Client: I have a nanobody and its target, a Shewanella antitoxin protein with an Xre/MbcA/ParS-like toxin-binding domain.

Target: MSTAHTNYQELKNALKCFFSVEEQMYLIPILLSWAGNAEKAMFWFNHQKIPAFGGQTAKLVCENGNQTLFMEYIHSAELGGYA

Starting nanobody: QVQLVESGGGLAKPGGSLRLSCVATGTISNLIATGWYRQAPGKDRELVAEITGFGIITYADSVKGRFTISRDDAKNAVYLQMSDLKSEDTAVYYCNIRLARRPFFPDDEDSYWGQGTRVTVSS

Modelled complex:
């Protein structure tokens, strides 16, 4: 198994409670591109305060039921929109 | 490079209203937040109001209920509607924009400031 495949599976397992399979297929490659591996991606997800969400982490945004807004954030940031 | 131009300042009486405008020119990418600060004579510059990319708003306690911040993304503009003005609101008001240098890592930011617009509230 390649390291990229293992990283994908680790993120999938961690994120499946918040995101559909289709959302995971969009999101996980993007997170890995920024972070380099699953450990760093999950550290970001759990701990990085996001100013666009008033300083909430991605985890908190998703725990509050705002996954749709989080996916919009990911899309906007890919286009150079909001941080 | 981002340039900010403020307008709308001037003289007001207590209880009056003013509307400040700030238009940004240049490339706006990775917006962290934009808003207004003010500096009264002999005091430090303080946050008045700030709005993030997804519309999360913070006000200083001293202006809550009297001032309203809004943003027009199509015009790259931010506005401060000031109502029920008090002499304590007399200051130079500065527009600010904070941009992340790359997406997803907002701790590495650039900050841009306008030259300021004076607001004077006197009887």
């Amino acid at each position: 198994m390649s390291t990229a495949h293992t990283n994908y599976q680790e993120l999938k397992n961690a994120l499946k409670c918040f995101f559909s399979v289709e959302e995971q297929m969009y999101l996980i490659p993007i997170l890995l591109s920024w972070a380099g591996n699953a450990e760093k991606a999950m550290f970001w997800f759990n701990h990085q305060k996001i100013p666009a969400f008033g300083g909430q982490t991605a985890k908190l945004v998703c725990e509050n039921g705002n996954q749709t807004l989080f996916m919009e954030y990911i899309h906007s940031a890919e286009l150079g929109g909001y941080a | 490079q981002v340039q900010l131009v403020e307008s709308g300042g001037g003289l007001a009486k207590p209880g009056g209203s003013l509307r400040l405008s700030c238009v940004a020119t240049g490339t706006i990418s990775n917006l962290i937040a934009t808003g207004w600060y003010r500096q009264a004579p002999g005091k430090d510059r303080e946050l008045v109001a700030e709005i993030t990319g997804f519309g999360i708003i913070t006000y200083a306690d001293s202006v809550k209920g009297r001032f309203t911040i809004s943003r027009d993304d199509a015009k790259n503009a931010v506005y401060l509607q000031m109502s029920d003005l008090k002499s304590e609101d007399t200051a130079v008001y500065y527009c600010n924009i904070r941009l992340a240098r790359r997406p997803f890592f907002p701790d590495d930011e650039d900050s841009y400031w306008g030259q300021g617009t004076r607001v004077t509230v006197s009887s």

How does it sit?

Consultant: Every structure and outcome here is a computer prediction rather than a measurement. Numbering runs sequentially along each chain, not by an antibody scheme.

In CDR1, the binder's N30 and L31 form backbone hydrogen bonds with the target's tail, at G80, G81 and A83. In CDR2, T52, F54 and I56 cover the target loop from P51 to G54, with F54 also reaching target Y73 and Y82. In CDR3, F104 nestles among target W34, W44, Y73, I74 and A77, flanked by binder P103 and F105. This design is the baseline until another beats it.

Client: What do the substitutions I56R, R101P and D107G do?

Consultant: They are computed to be unfavorable, with no reliable binding pose. Binder I56 rests on target F53 and G54, where a charged arginine may fit poorly. R101 and D107 contribute little contact, but proline and glycine could reshape CDR3.

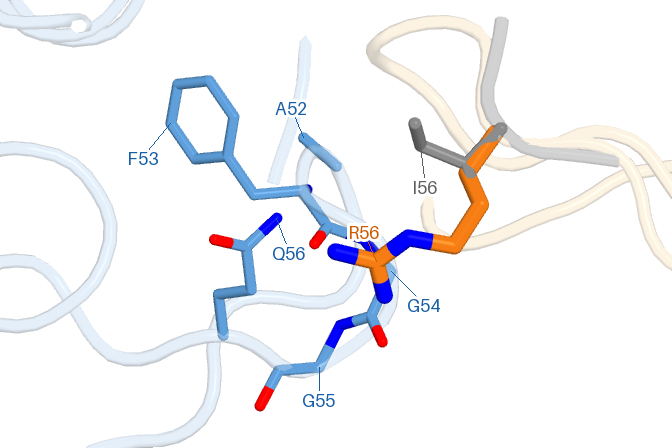
I56R, overlaid on the baseline pose near target F53 and G54, with the old side chain gray, the new one orange and target residues blue. In every panel, a dashed line is a polar contact in that particular model; the discussion ignores those that don't recur across predictions.

Client: And L31T, F54Y and D107Y?

Consultant: That design underperforms in silico and cannot be placed with confidence. Threonine offers less nonpolar surface than binder L31 lays against target Y82, while tyrosine adds a hydroxyl to the CDR2 ring. Their effects cannot be separated.

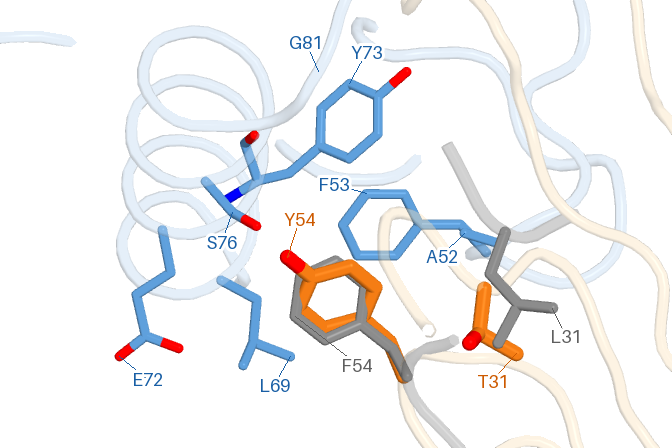
F54Y and L31T, with target F53, Y73 and G81.

Client: How about L31I, I56R and I57L?

Consultant: It is a poorer predicted binder, again without a dependable pose. Isoleucine branches close to the backbone, which might disturb binder L31's hydrogen bonds to the target's tail. I56R also recurs, while binder I57 has no consistent contact to lose.

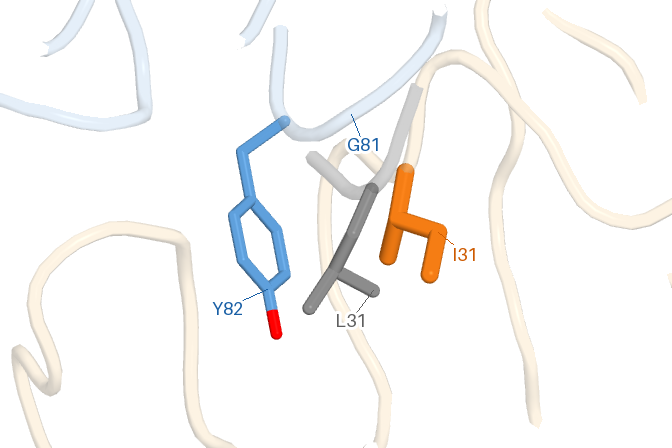
L31I beside target G81 and Y82.

Client: What about L31N, G53A and F54V?

Consultant: The combination is predicted to be deleterious, and its placement is uncertain. Valine probably cannot span target A52, F53, Y73 and Y82 as phenylalanine does, and asparagine replaces a packing leucine with a polar group.

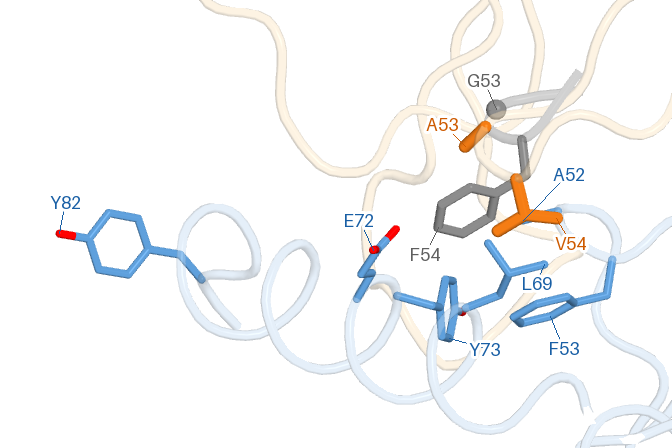
F54V and G53A near target A52, F53 and Y73.

Client: Suppose we take F54L and F105W.

Consultant: The pair underperforms in silico, leaving no trustworthy pose. Leucine removes a ring from among the target's aromatics, and tryptophan adds bulk where binder F105 meets target W34. Either could be responsible.

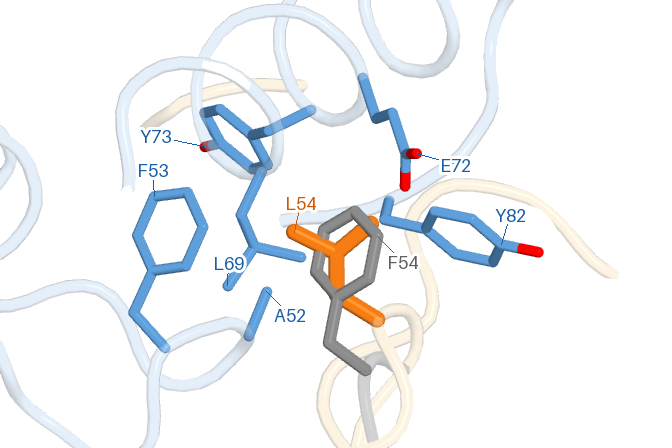
F54L among target F53, Y73 and Y82.

Client: And I56V with F105L?

Consultant: This is computed to be unfavorable, and no convincing complex emerges. Both side chains shrink, one against target F53 and G54, the other against target W34, but the contacts alone do not explain the result.

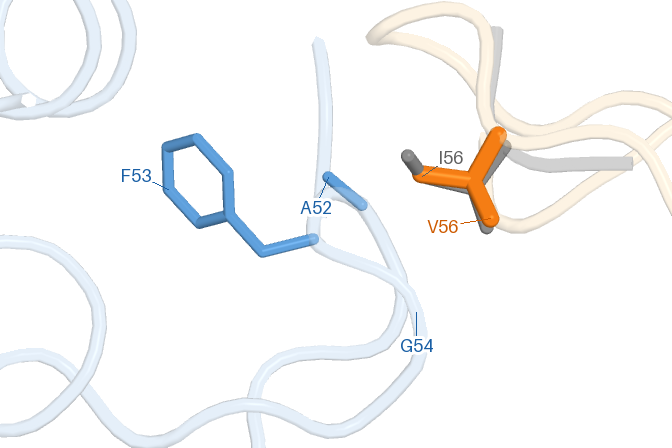
I56V next to target A52, F53 and G54.

Client: What comes of S29Q, G53A and R102N?

Consultant: This design outperforms in silico and becomes the baseline. The new residues make little contact themselves: Q29 grazes target G80, A53 grazes target A52, and N102 holds nothing steadily. Elsewhere, binder P103 gains packing and a backbone hydrogen bond with target Y73, while CDR1 loses its backbone bonds to target G80 and G81. The benefit may be indirect, through loop shape.

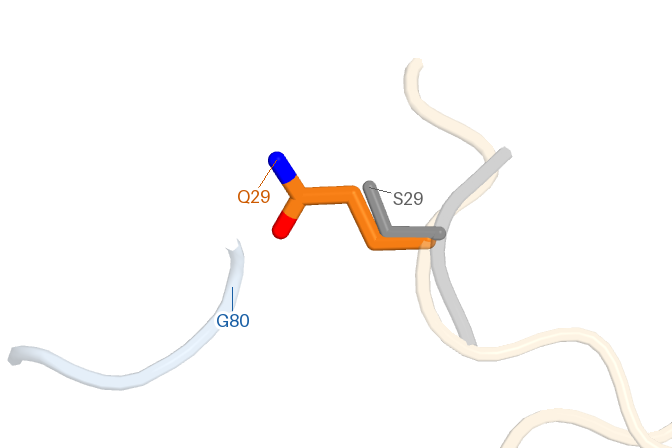
S29Q near target G80, with the old binder overlaid on the new pose.

Client: From there, what do Q29R, P103R and F104M do?

Consultant: They are predicted to be strongly deleterious, with no credible pose. Binder F104 packs against target W34, W44 and I74, a hydrophobic pocket that flexible methionine may fill less well. Arginine at 103 also brings charge to a nonpolar contact with target Y73 and A77.

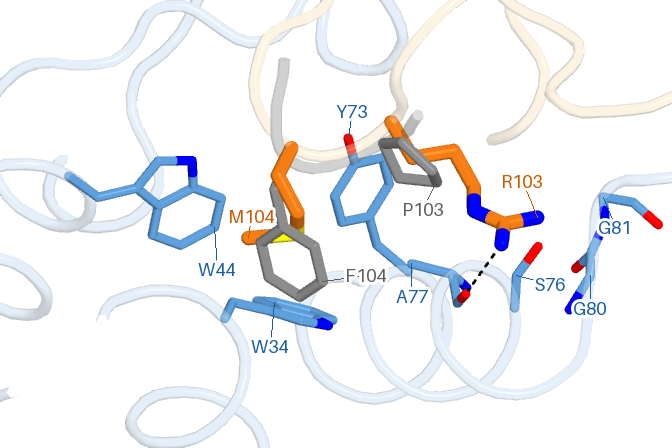
F104M and P103R, with target W34, W44, Y73 and A77.

Client: How do N30S and P103I fare?

Consultant: They yield a better predicted binder, and both carry forward. Binder N30 only brushes target S76 and A77, whereas S30 bonds to S76 backbone to backbone. I103 keeps proline's contacts and adds target I74, plausibly because its branched hydrocarbon suits that helix face. Binder Q29 also gains a hydrogen bond to target A77's backbone, and binder F104 reaches target L31.

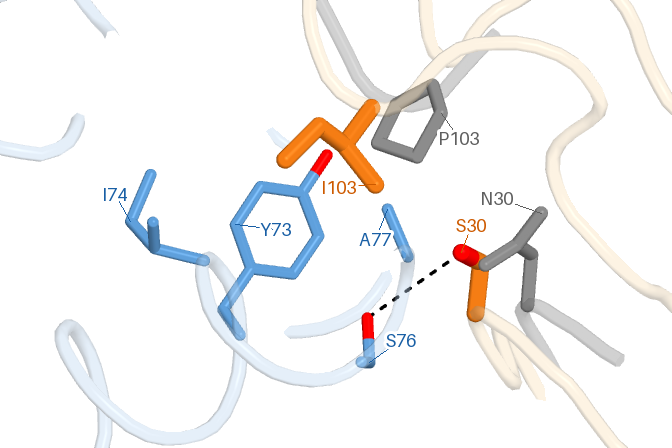
P103I and N30S along target Y73, I74, S76 and A77.

Client: What about F54W and F104I?

Consultant: The design underperforms badly in silico, without a settled pose. Tryptophan may crowd the CDR2 site around target F53, L69 and Y73. Isoleucine may be too short for F104's pocket, lined by target I30, L31, W34, W44 and I74.

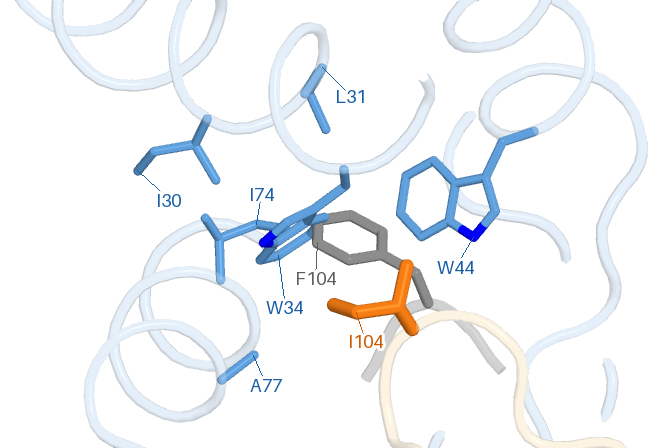
F104I amid target I30, L31, W34, W44 and I74.

Client: And T52Y, F54M and I103T?

Consultant: These are computed to be unfavorable. The pose shifts, and Y52 lies on target G54, giving up threonine's hydrogen bond to target A52. M54 keeps much of the ring's packing, but the smaller, polar T103 retains only target A77. CDR1 regains its bonds to the target's tail while F104 loses target I30 and L31, suggesting that the tail is a poor exchange for the helices.

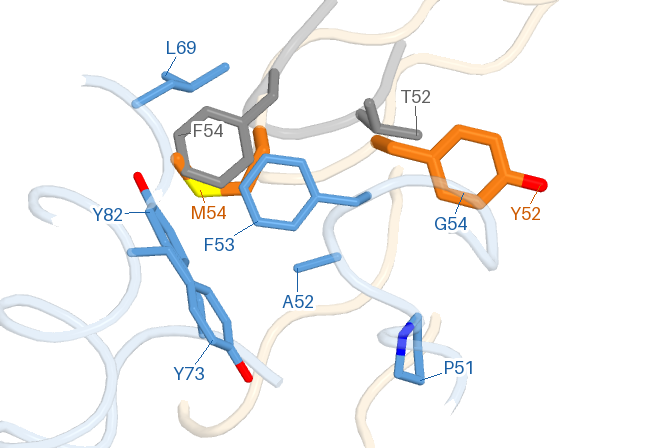
F54M and T52Y by target A52, F53, G54 and Y73.

Client: How does F104H with D107Q do?

Consultant: It is a far poorer predicted binder, with no reliable placement. Histidine keeps a ring, but a smaller, polar one that likely suits the hydrophobic pocket poorly. Binder D107 only skims target Q48 and P51, so I suspect F104H more.

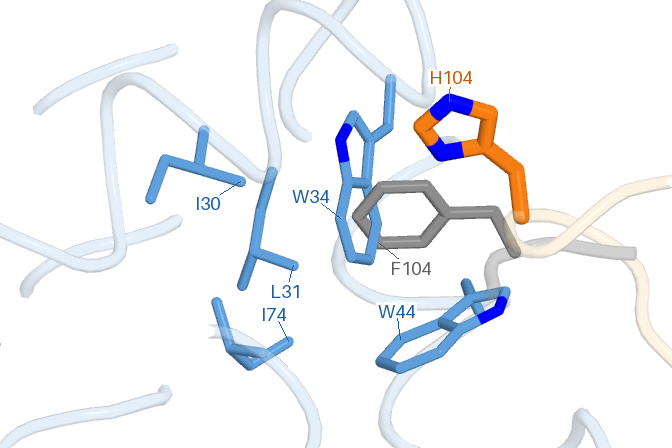
F104H facing target L31, W34 and W44.

Client: What of S30K, F104I and D107E?

Consultant: The set is predicted to be highly deleterious and gives no dependable pose. The pocket again loses its ring, and long, charged lysine might unsettle binder S30's backbone bond to target S76.

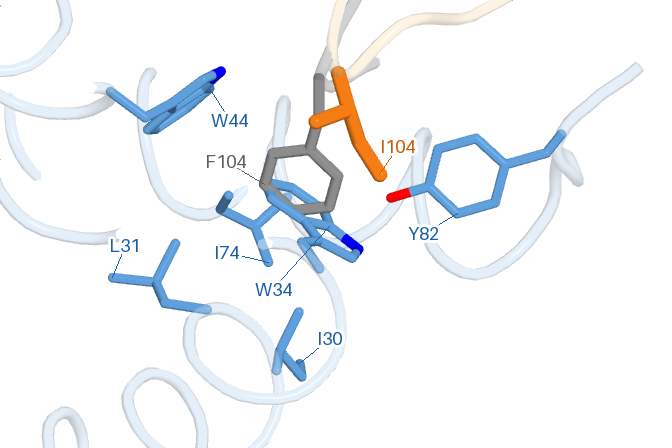
F104I with target W34, W44, I74 and Y82.

Client: And T27N with F104I and D107E?

Consultant: Again the outcome is computed to be very unfavorable, and the pose is uncertain. Binder T27 hardly meets target G80 and G81. With S30 intact, suspicion falls on F104I, although it never appears alone.

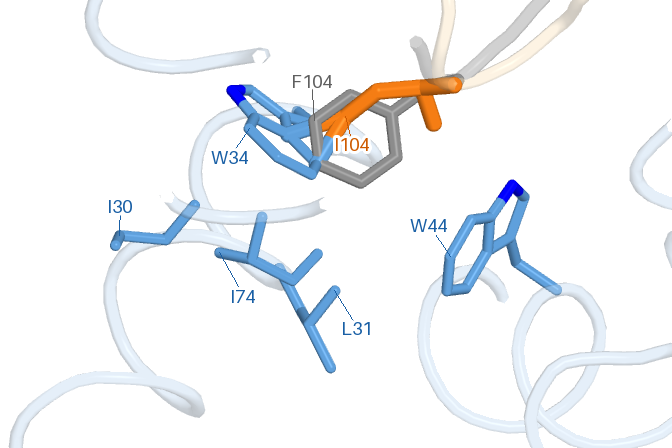
F104I near target I30, W34 and W44.

Client: What happens with Q29E, S30H and F104Y?

Consultant: This design underperforms in silico by a wide margin. Y104 stays on target W34, W44 and I74 and hydrogen bonds to target E78, but loses target I30 and L31. Perhaps the hydroxyl draws the ring away from them. E29 and H30 also forfeit the hydrogen bonds to target A77 and S76, so the cost may be shared.

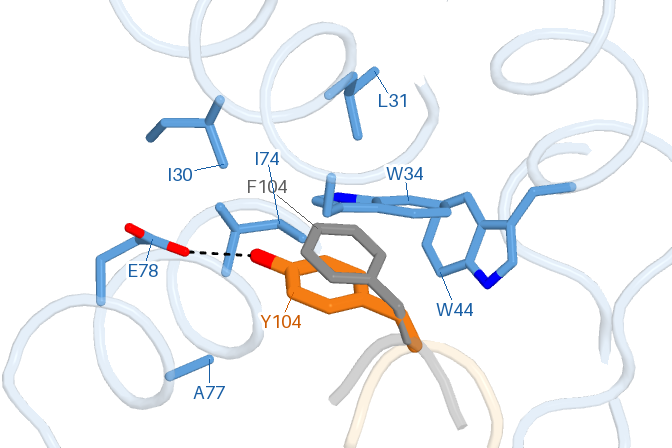
F104Y with target L31, W34, W44 and E78.

Client: How about I56Q and F105N?

Consultant: The pair is predicted to be beneficial and enters the baseline. Binder Q56 preserves isoleucine's packing on target F53 and G54 and adds a hydrogen bond to G54's backbone, a good use of a neutral amide. N105 lets go of target W34, so that contact looks dispensable. Binder S30 and F54 gain hydrogen bonds to the backbone of target S76 and A52, respectively.

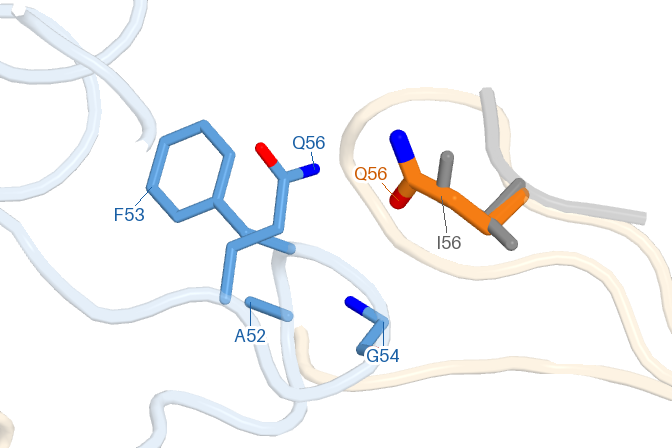
I56Q beside target F53 and G54.

Client: And F54Y, T58K and D110E?

Consultant: The result is a better predicted binder, so all three stay. Y54 keeps the ring against target A52, F53, L69 and Y73, loses packing on E72, and adds a hydrogen bond to Y73's backbone. Neither K58 nor E110 holds a steady contact, and binder Q29 loses a bond to target G80. Tyrosine is the plausible contributor, though its earlier appearance in a poorer design suggests that context matters.

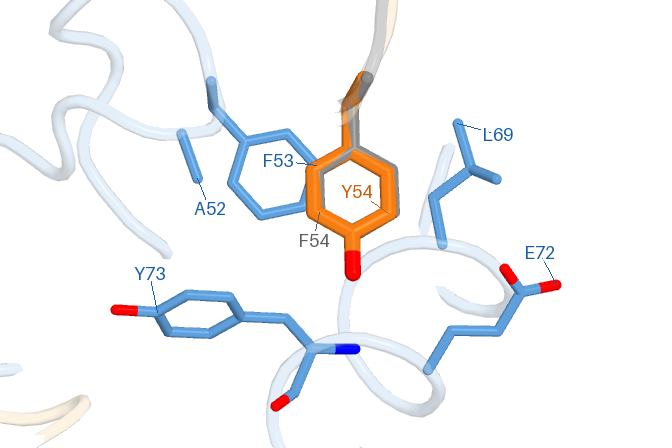
F54Y against target A52, F53, L69 and Y73.

Client: Which design is best overall?

Consultant: That last one, a far better predicted binder than the start, with a confidently modelled interface. It carries S29Q, N30S, G53A, F54Y, I56Q, T58K, R102N, P103I, F105N and D110E.

Final nanobody: QVQLVESGGGLAKPGGSLRLSCVATGTIQSLIATGWYRQAPGKDRELVAEITAYGQIKYADSVKGRFTISRDDAKNAVYLQMSDLKSEDTAVYYCNIRLARNIFNPDDEESYWGQGTRVTVSS

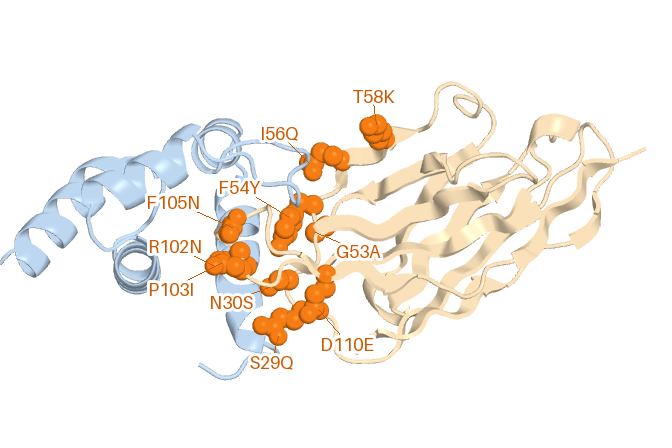
The final complex, with the target pale blue, the binder pale orange and side chains that differ from the start as orange spheres.

Client: So what does this target want?

Consultant: The predictions favor phenylalanine at binder 104, in the pocket around target W34 and W44, with hydrophobic isoleucine at 103 against target Y73, I74 and A77. Binder 54 does best with phenylalanine or tyrosine beside target F53, L69 and Y73.

Around these, they favor neutral polar residues that hydrogen bond to target backbone: binder Q29 to A77, S30 to S76, T52 to A52 and Q56 to G54. Binder 105 needs no ring.

They argue against replacing F104, putting aliphatic residues or tryptophan at binder 54, and placing arginine at 56 or 103. Since substitutions always come in groups, each of these preferences remains an inference.